# Designing a minibinder for nitrilotriacetate monooxygenase

The starting design is a 63-residue minibinder with two helices and two short strands, set against nitrilotriacetate monooxygenase from Pseudomonadota. All structures and binding outcomes here come from computation, not experiment.

Target: MNAAQTSPDLAAHDLVDDFKAAMRLLAASVTIITAGQKEARRGLTATAVCSLSMTPPSMLVCVNRLGEAHAAITSTGAFCVNILAETDEEIAKRFAGHGGAVGQDKFLDADWLELATGSPALDSALVNIDCVVSEVTQTESHSVFFGTVKKVRLNPAKRPLLHFNRNFFSLPGQDDA

Starting design: MLEYTEEEALEILFNEYYDQQEFFGLEPDGNGKLSEEDEEKIREYARRVIKEKVERGELRLRR

In silico complex, binder last:
């Protein structure tokens, strides 16, 4: 047999690489998703968030089932989405694994508030969106947590931390000219 | 409760963190490939996360 492989599956391999490349081109605000209280608090850096509805105000987040916040969201029924400011790049990296801290240790060098649910809300963030879980859809690898918004805190003088094509960016400011 | 072998859990977390390598603070080559040293940093972090989840009862390791 001179042809050991079937040709149809080459497109599936290229598809995964193409999809990863496409997702890197989806410009996004960087967030940290947080849940839990005190020593049980956990968080992870994420971009897989979006608004769902205004009636009621709601959004969703996609979290790997092995992600550090997953159990905290599940056990408390709540989470906060912290949309990061341009000055939050170091904490964004820390909550993604930079520096090697795990669990509650990630929280120690920043200031955290509680808004409505008890979930940690990053004081420096551009926006905090504090949610109660309303519905969960689970796949083999991830959960989609739907949240009804209970409190929003804004820091509108700040500018967002952005991610595009493997790089972090800030919006140009009037003073950056 | 989630149940995986250690190898399965390590692979899942490694791929997640590898796909987010710029957030992890690593600088790949021009093709997006990490050095063996940097890949080991990701594995070491993934092992710490696994250990912490097992200690908290959030993950059970299967033989």
């Amino acid at each position: 047999m001179n042809a050991a492989q079937t040709s149809p599956d080459l497109a599936a391999h290229d598809l995964v690489d193409d999809f990863k490349a496409a997702m890197r081109l989806l410009a996004a605000s960087v967030t940290i998703i947080t849940a839990g209280q005190k020593e049980a608090r956990r968080g992870l850096t994420a971009t897989a968030v979006c608004s769902l509805s205004m009636t009621p105000p709601s959004m969703l987040v996609c979290v790997n089932r092995l992600g550090e916040a997953h159990a905290a969201i599940t056990s408390t029924g709540a989470f906060c989405v912290n949309i990061l400011a341009e000055t939050d790049e170091e904490i964004a990296k820390r909550f993604a694994g930079h520096g090697g801290a795990v669990g509650q240790d990630k929280f120690l060098d920043a200031d955290w508030l509680e808004l409505a649910t008890g979930s940690p809300a990053l004081d420096s963030a551009l926006v905090n969106i504090d949610c109660v879980v309303s519905e969960v859809t689970q796949t083999e690898s991830h959960s989609v947590f739907f949240g009804t918004v209970k409190k929003v805190r804004l820091n509108p003088a700040k500018r967002p931390l952005l991610h595009f094509n493997r790089n972090f960016f800030s919006l140009p400011g009037q003073d950056d000219a | 409760m989630l149940e995986y072998t250690e190898e399965e859990a390590l692979e899942i977390l490694f791929n997640e963190y590898y796909d987010q390598q710029e957030f992890f603070g690593l600088e790949p080559d021009g093709n997006g490939k990490l050095s063996e040293e940097d890949e080991e940093k990701i594995r070491e972090y993934a092992r710490r996360v696994i250990k912490e989840k097992v200690e908290r009862g959030e993950l059970r390791l299967r033989r």

The binder's L2, Y4, I12, L13 and L59 gather around target L66. On the first helix, D19 pairs with target K20, while E22, F23 and F24 reach the surface around target H163, F168 and G97. The second helix lays Y45 and R48 against the target's glycine-rich G97–G103 loop and puts E52 beside target R42.

Each trial swaps binder residues in the current lead, initially the starting design, and is judged against that lead.

## Trial 1. What does E22→D/K53→H do?

Prediction: The design binds more tightly and becomes the current lead.

The shorter D22, on the first helix, keeps its hydrogen bond to target H163 and its contact with R166. On the second helix, H53 still rests on target L66 but hydrogen-bonds to its backbone instead of G67's. Binder F23 also gains contact with target T47. Either swap could be responsible.

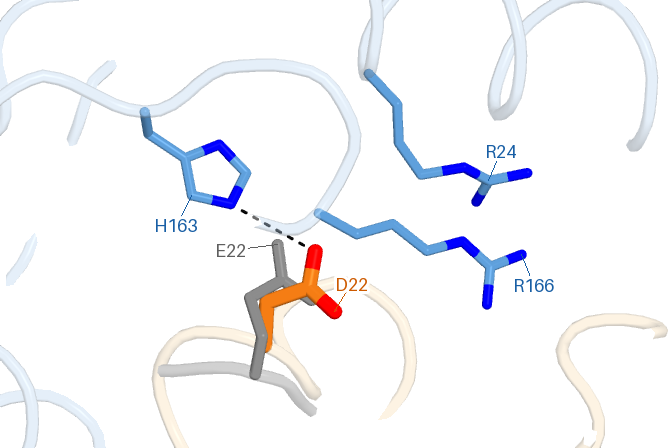
E22→D beside target R24, H163 and R166, with the old side chain gray, the new one orange and target residues blue. Here and below, any dashes link polar atoms that lie close in one sampled model; the text goes by what most predictions agree on, which may be fewer bonds.

## Trial 2. How does L2→F/F23→M fare?

Prediction: Binding is weaker, so the current lead stays.

On the first strand, L2 lay against target R65 and L66, whereas F2 finds no stable partner. M23 retains target H163 and F168 but gives up T45 and T47. Both swaps reduce packing, a plausible cause.

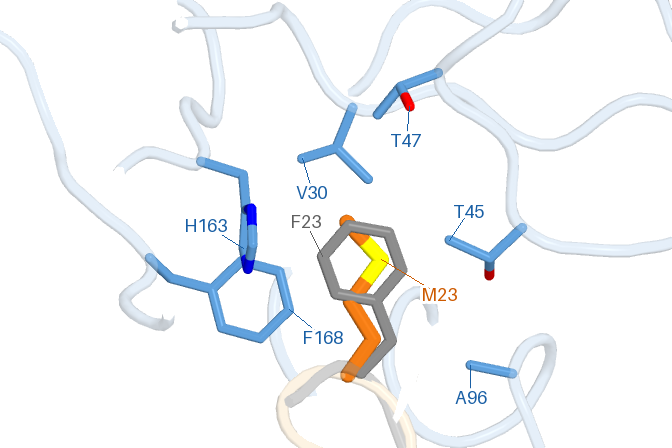
F23→M with target T45, T47, H163 and F168.

## Trial 3. What follows from F24→K/Y45→I?

Prediction: The design binds much more weakly and is dropped.

K24 touches target A96 and G97 but lacks F24's backbone hydrogen bond to H98. Y45 hydrogen-bonded to target E68 and K106 while covering G97, G100 and V102. Isoleucine, shorter and without a hydroxyl, only grazes the loop, which probably contributes to the loss.

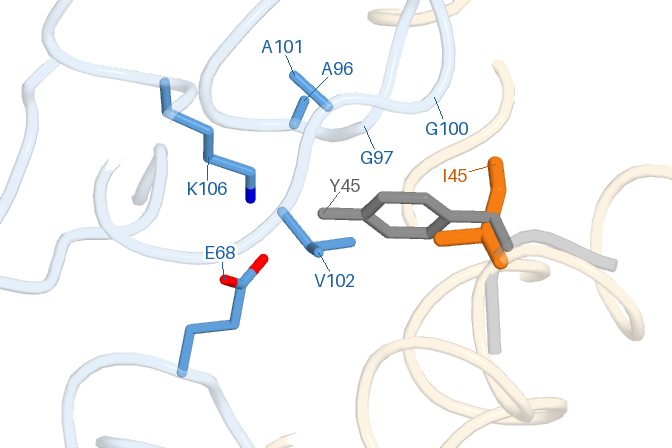
Y45→I with target E68, G97, G100, V102 and K106.

## Trial 4. What about L2→F/G25→Q?

Prediction: Weaker binding leaves the current lead in place.

F2 now touches target R65 and H70, but again misses L66. Q25, in the loop after the first helix, reaches target K93, while binder D22 loses target H163. Both F2 designs fare worse, suggesting that leucine fits better here.

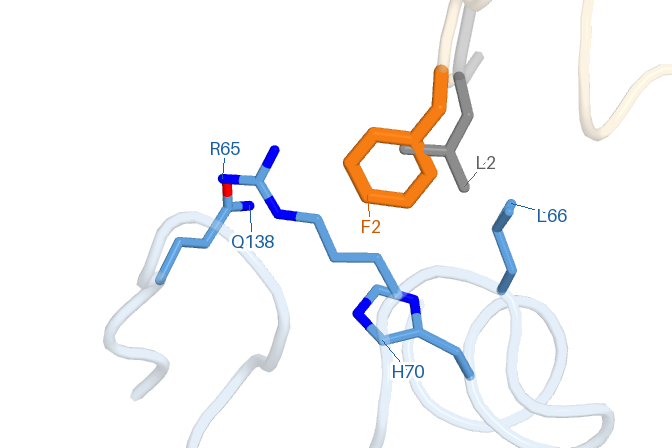
L2→F near target R65, L66 and H70.

## Trial 5. How does D22→N/Y45→H/E52→Q compare?

Prediction: It binds more weakly and is set aside.

Neutral N22 trades target H163 for a backbone hydrogen bond with R166. H45 keeps only target G97, losing both tyrosine hydrogen bonds. Q52 replaces the salt bridge to target R42 with a hydrogen bond and adds contacts with V102 and G103, apparently too little to compensate.

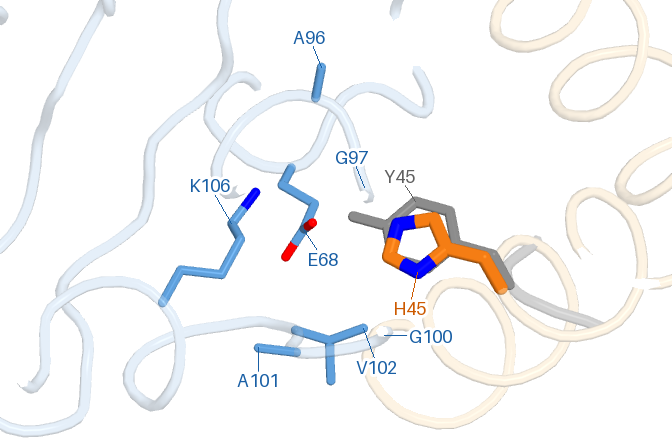
Y45→H with target E68, G97, V102 and K106.

## Trial 6. What does I12→V/P28→F change?

Prediction: Binding is far weaker, and neither swap is kept.

The smaller V12 still meets target L66. In the loop, P28 only brushed target R166, and F28 has no lasting contact. Binder D22 leaves target H163 for salt bridges with R24 and R166. Losing proline may reshape the loop, but the contacts do not explain so large a drop.

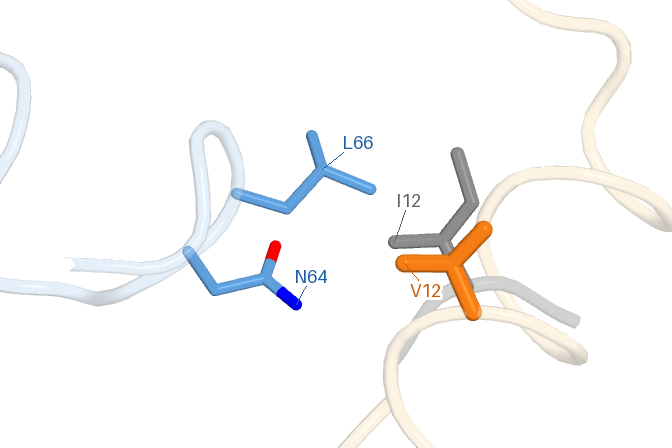
I12→V beside target N64 and L66.

## Trial 7. Where does A9→Q/L13→F/Y45→M lead?

Prediction: This design binds much more weakly and is discarded.

On the first helix, Q9 hardly reaches target L66, like the alanine before it, and F13 still touches L66. M45 meets target E68 and V102 without tyrosine's hydrogen bonds. The binder shifts, and its L2 and Y4 leave target L66, possibly because the larger side chains crowd that cluster.

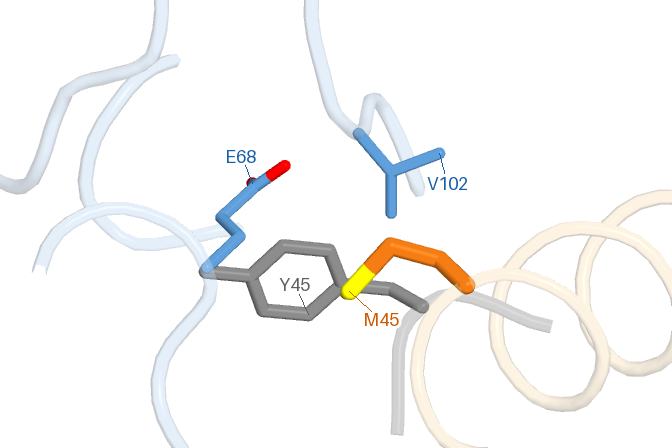
Y45→M near target E68 and V102, with the old binder overlaid on the new pose.

## Trial 8. What is the effect of D19→I/F23→A/R48→Q?

Prediction: Far weaker binding rules out this combination.

Uncharged I19 cannot form the salt bridge with target K20. A23 makes a backbone hydrogen bond to target H163 but loses all the ring's packing. Q48 lacks arginine's hydrogen bond to the backbone of target G100. Three sites suffer together, so their shares are unknown.

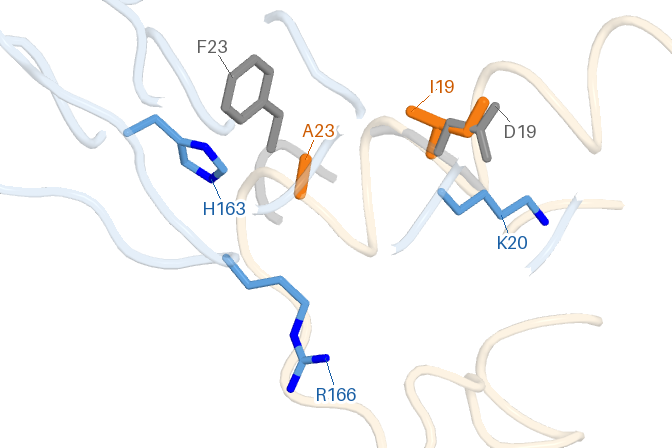
F23→A and D19→I near target K20, H163 and R166, with the old binder overlaid on the new pose.

## Trial 9. How does D22→Q/R48→N/V49→I fare?

Prediction: The design binds more weakly, so the current lead stands.

Q22 touches target R166 but loses H163, and N48 seems too short to reach the G100 backbone. On the second helix, I49 adds target V102 to valine's contact with E68. The lost hydrogen bonds may outweigh that extra packing.

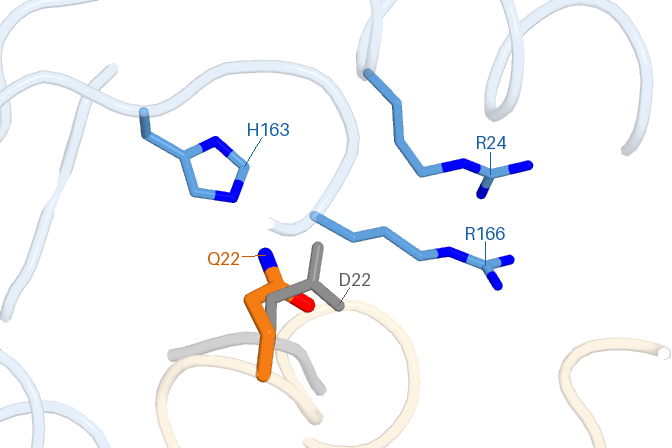
D22→Q with target R24, H163 and R166.

## Trial 10. What does F23→L/E27→K/E52→L do?

Prediction: Binding is stronger, and this design becomes the current lead.

L23 keeps target H163 and F168 while releasing T45 and T47. Loop position 27 has no stable contact before or after. L52 exchanges the salt bridge with target R42 for packing against R42 and V102, and removes a negative charge near target E68. That relief may help, though no swap is isolated. Binder H53 gains a hydrogen bond to target R42, while D22 loses target H163.

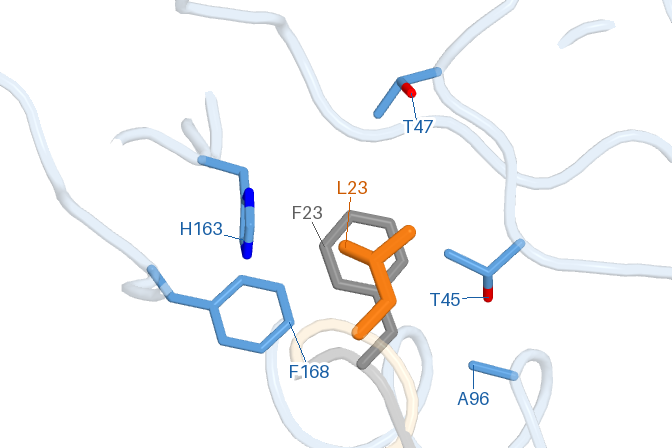
F23→L with target T45, T47, H163 and F168.

## Trial 11. What about E16→Y/F24→M/E58→V?

Prediction: Binding is about the same, and the current lead stays.

On the first helix, Y16 touches target N64 without glutamate's hydrogen bond. M24 preserves the contacts with target G97 and H98 and adds A96. Loop residue V58 keeps target A71 but cannot form a salt bridge with R42, and binder H53 also loses R42. Gains and losses may cancel.

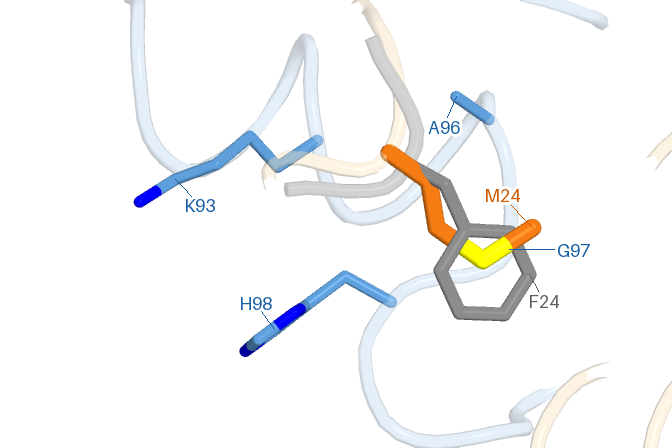
F24→M beside target A96, G97 and H98.

## Trial 12. How does R56→S/E58→V compare?

Prediction: There is no clear change, so neither swap is adopted.

Late in the second helix, S56 gives up arginine's contact with target A40 but removes a positive charge near R42. V58 again forfeits the salt bridge. Losing a repulsion and an attraction together could balance out.

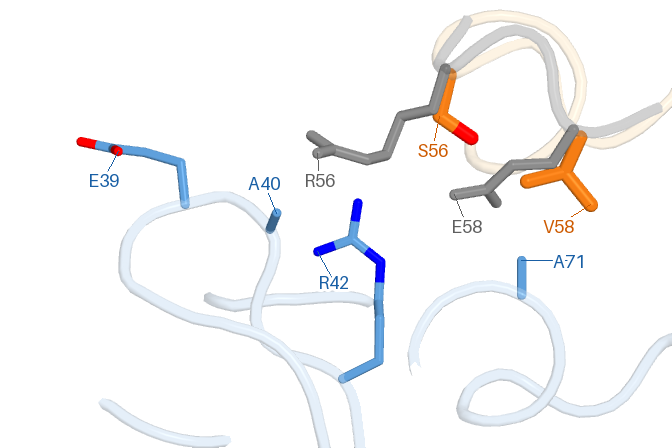
R56→S and E58→V with target A40, R42 and A71.

## Trial 13. What follows from F24→M/R56→S/E58→V?

Prediction: Binding holds level, leaving the current lead unchanged.

M24 again adds target A96, while S56 and V58 leave little contact with R42. Binder K27 gains hydrogen bonds to target N167 and the R166 backbone, with no evident net benefit.

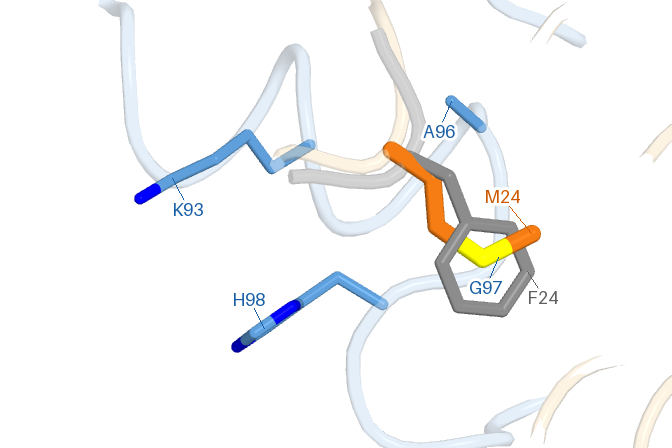
F24→M with target K93, A96, G97 and H98.

## Trial 14. What is the effect of L23→M/G32→I/H53→R?

Prediction: The design binds far more weakly and is dropped.

Binder M23 leaves target F168 and meets target M23 and R24. Loop residue I32 loses glycine's faint contact with target R166 and may restrict the backbone. R53 hydrogen-bonds to the target's R65–G67 backbone but loses R42. Binder F24 also loses its bonds and packing at target H98 and G97 respectively, suggesting a poorly seated first helix.

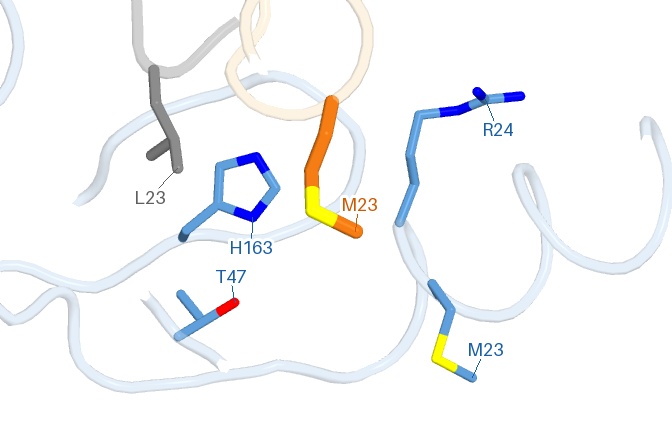
L23→M near target M23, R24 and H163, with the old binder overlaid on the new pose.

## Trial 15. What does F24→M/E58→V change?

Prediction: Binding is essentially unchanged, and the current lead remains.

M24 adds target A96, V58 loses R42, and binder H53 loses target R42 and L66, as in every V58 design so far. Trials 11 and 13 differ from this only by E16→Y and R56→S, so those swaps appear to matter little here.

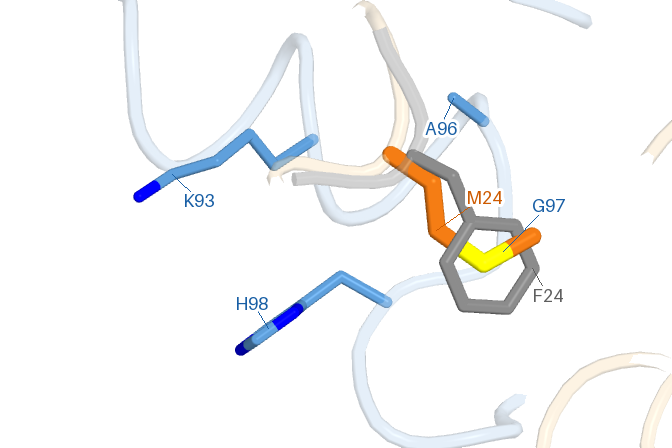
F24→M alongside target A96, G97 and H98.

## Trial 16. How does L13→F/L52→V fare?

Prediction: Binding is much weaker, and the design is set aside.

L13 lay against target L66, and L52 against R42 and V102. The new complex is too uncertain to assign contacts. F13 also featured in trial 7, so crowding near target L66 is a suspect, but the shorter valine could contribute.

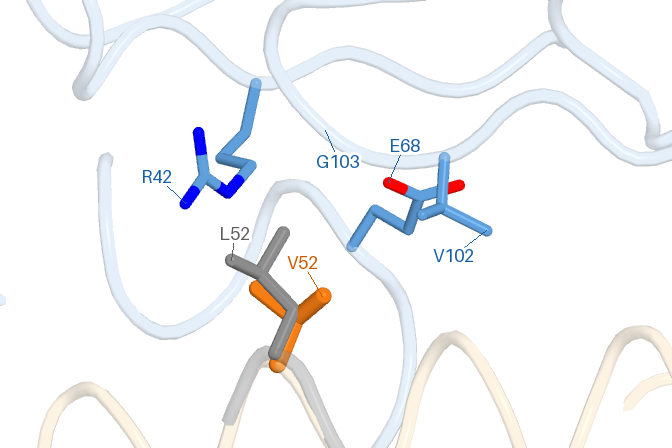
L52→V with target R42, E68, V102 and G103.

## Trial 17. Where does Q21→A/F24→M lead?

Prediction: The design binds more tightly and takes over as the current lead.

Q21 only skimmed target R166, and A21 has no stable contact, though alanine may steady the first helix. M24 adds target A96, as does binder Y45, and D22 regains its hydrogen bond to target H163. Earlier M24 designs all carried V58, so the gain could reflect A21, M24 with E58 retained, or both.

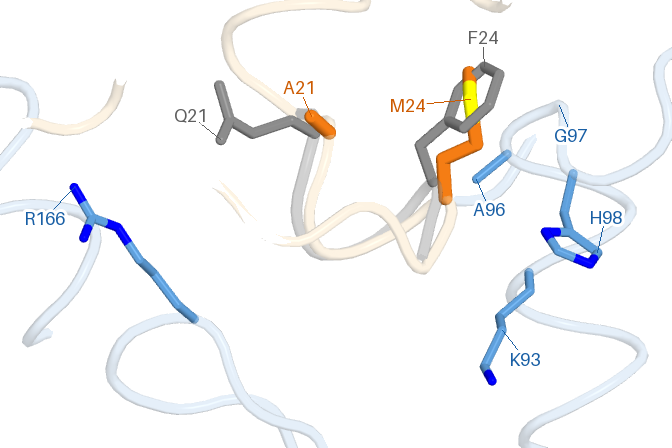
F24→M and Q21→A with target A96, G97, H98 and R166.

## Trial 18. What about D29→E/Y45→M/R48→Y?

Prediction: Far weaker binding keeps the current lead in place.

In the loop, E29 loses the backbone hydrogen bond to target R166. M45 still covers target G97, G100 and V102 but cannot replace the hydroxyl's bonds to E68 and K106. Y48 keeps target V102 and loses the bond to G100. Packing alone seems insufficient here.

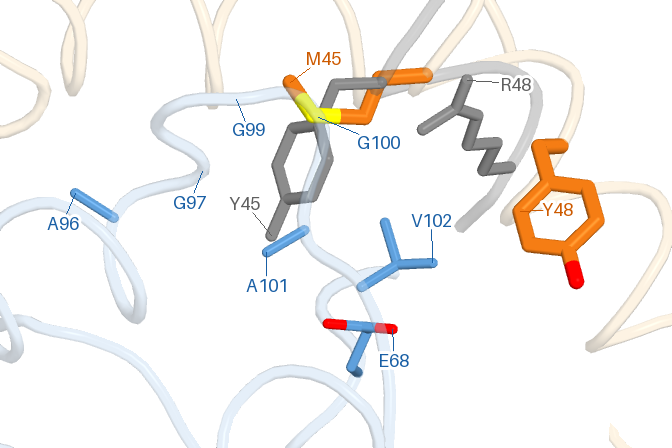
Y45→M and R48→Y with target E68, G97, G100 and V102.

## Trial 19. What does E16→L/D22→E do?

Prediction: Binding stays about the same, so the current lead is retained.

L16 touches target N64 without a hydrogen bond. E22 exchanges the bond to target H163 for a salt bridge with R166, and binder Y45 loses its bond to target E68. The new charge pair may offset these losses.

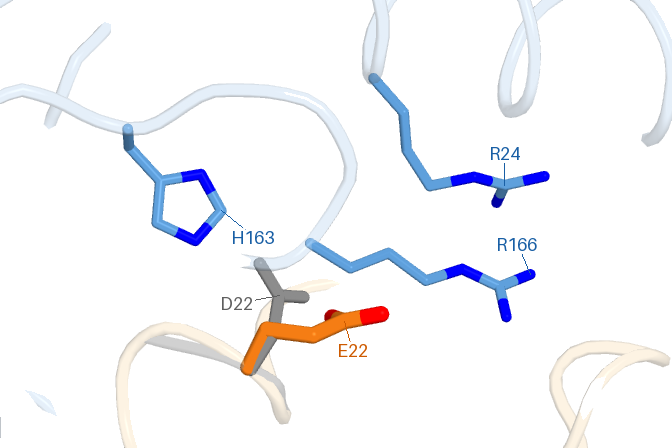
D22→E beside target R24, H163 and R166.

## What this target wants

The best design comes from trial 17 and is predicted to bind far more tightly than the start, with a confidently modelled interface. It carries Q21→A/E22→D/F23→L/F24→M/E27→K/E52→L/K53→H.

Final design: MLEYTEEEALEILFNEYYDQADLMGLKPDGNGKLSEEDEEKIREYARRVIKLHVERGELRLRR

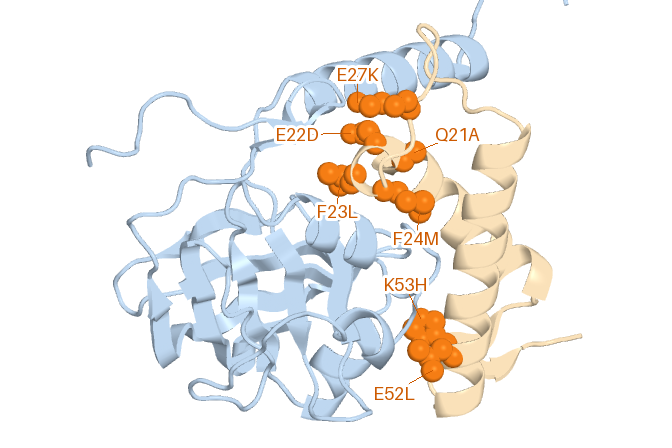
The whole final complex, with the target pale blue, the binder pale orange and side chains that differ from the start as orange spheres.

Because swaps came in groups, these preferences are inferences. The predictions favor keeping binder L2, Y4, I12, L13 and L59 around target L66, with H53 bonding to its backbone. Along the target's glycine-rich loop, they favor Y45, whose ring packs while its hydroxyl reaches target E68 and K106, and R48, which reaches the G100 backbone. Every design replacing either is predicted to bind more weakly.

On the first helix, the predictions favor D19 opposite target K20, an acid at 22 near target H163 and R166, leucine or phenylalanine at 23 against target F168, and methionine or phenylalanine at 24 beside target G97 and H98. Leucine at 52 suits the surface of target R42 and V102, while binder positions 16, 56 and 58 appear more tolerant.

The predictions argue against phenylalanine at binder positions 2 or 13, a neutral amide at 22, methionine or alanine at 23, and replacing loop residues P28 or G32 with bulky side chains.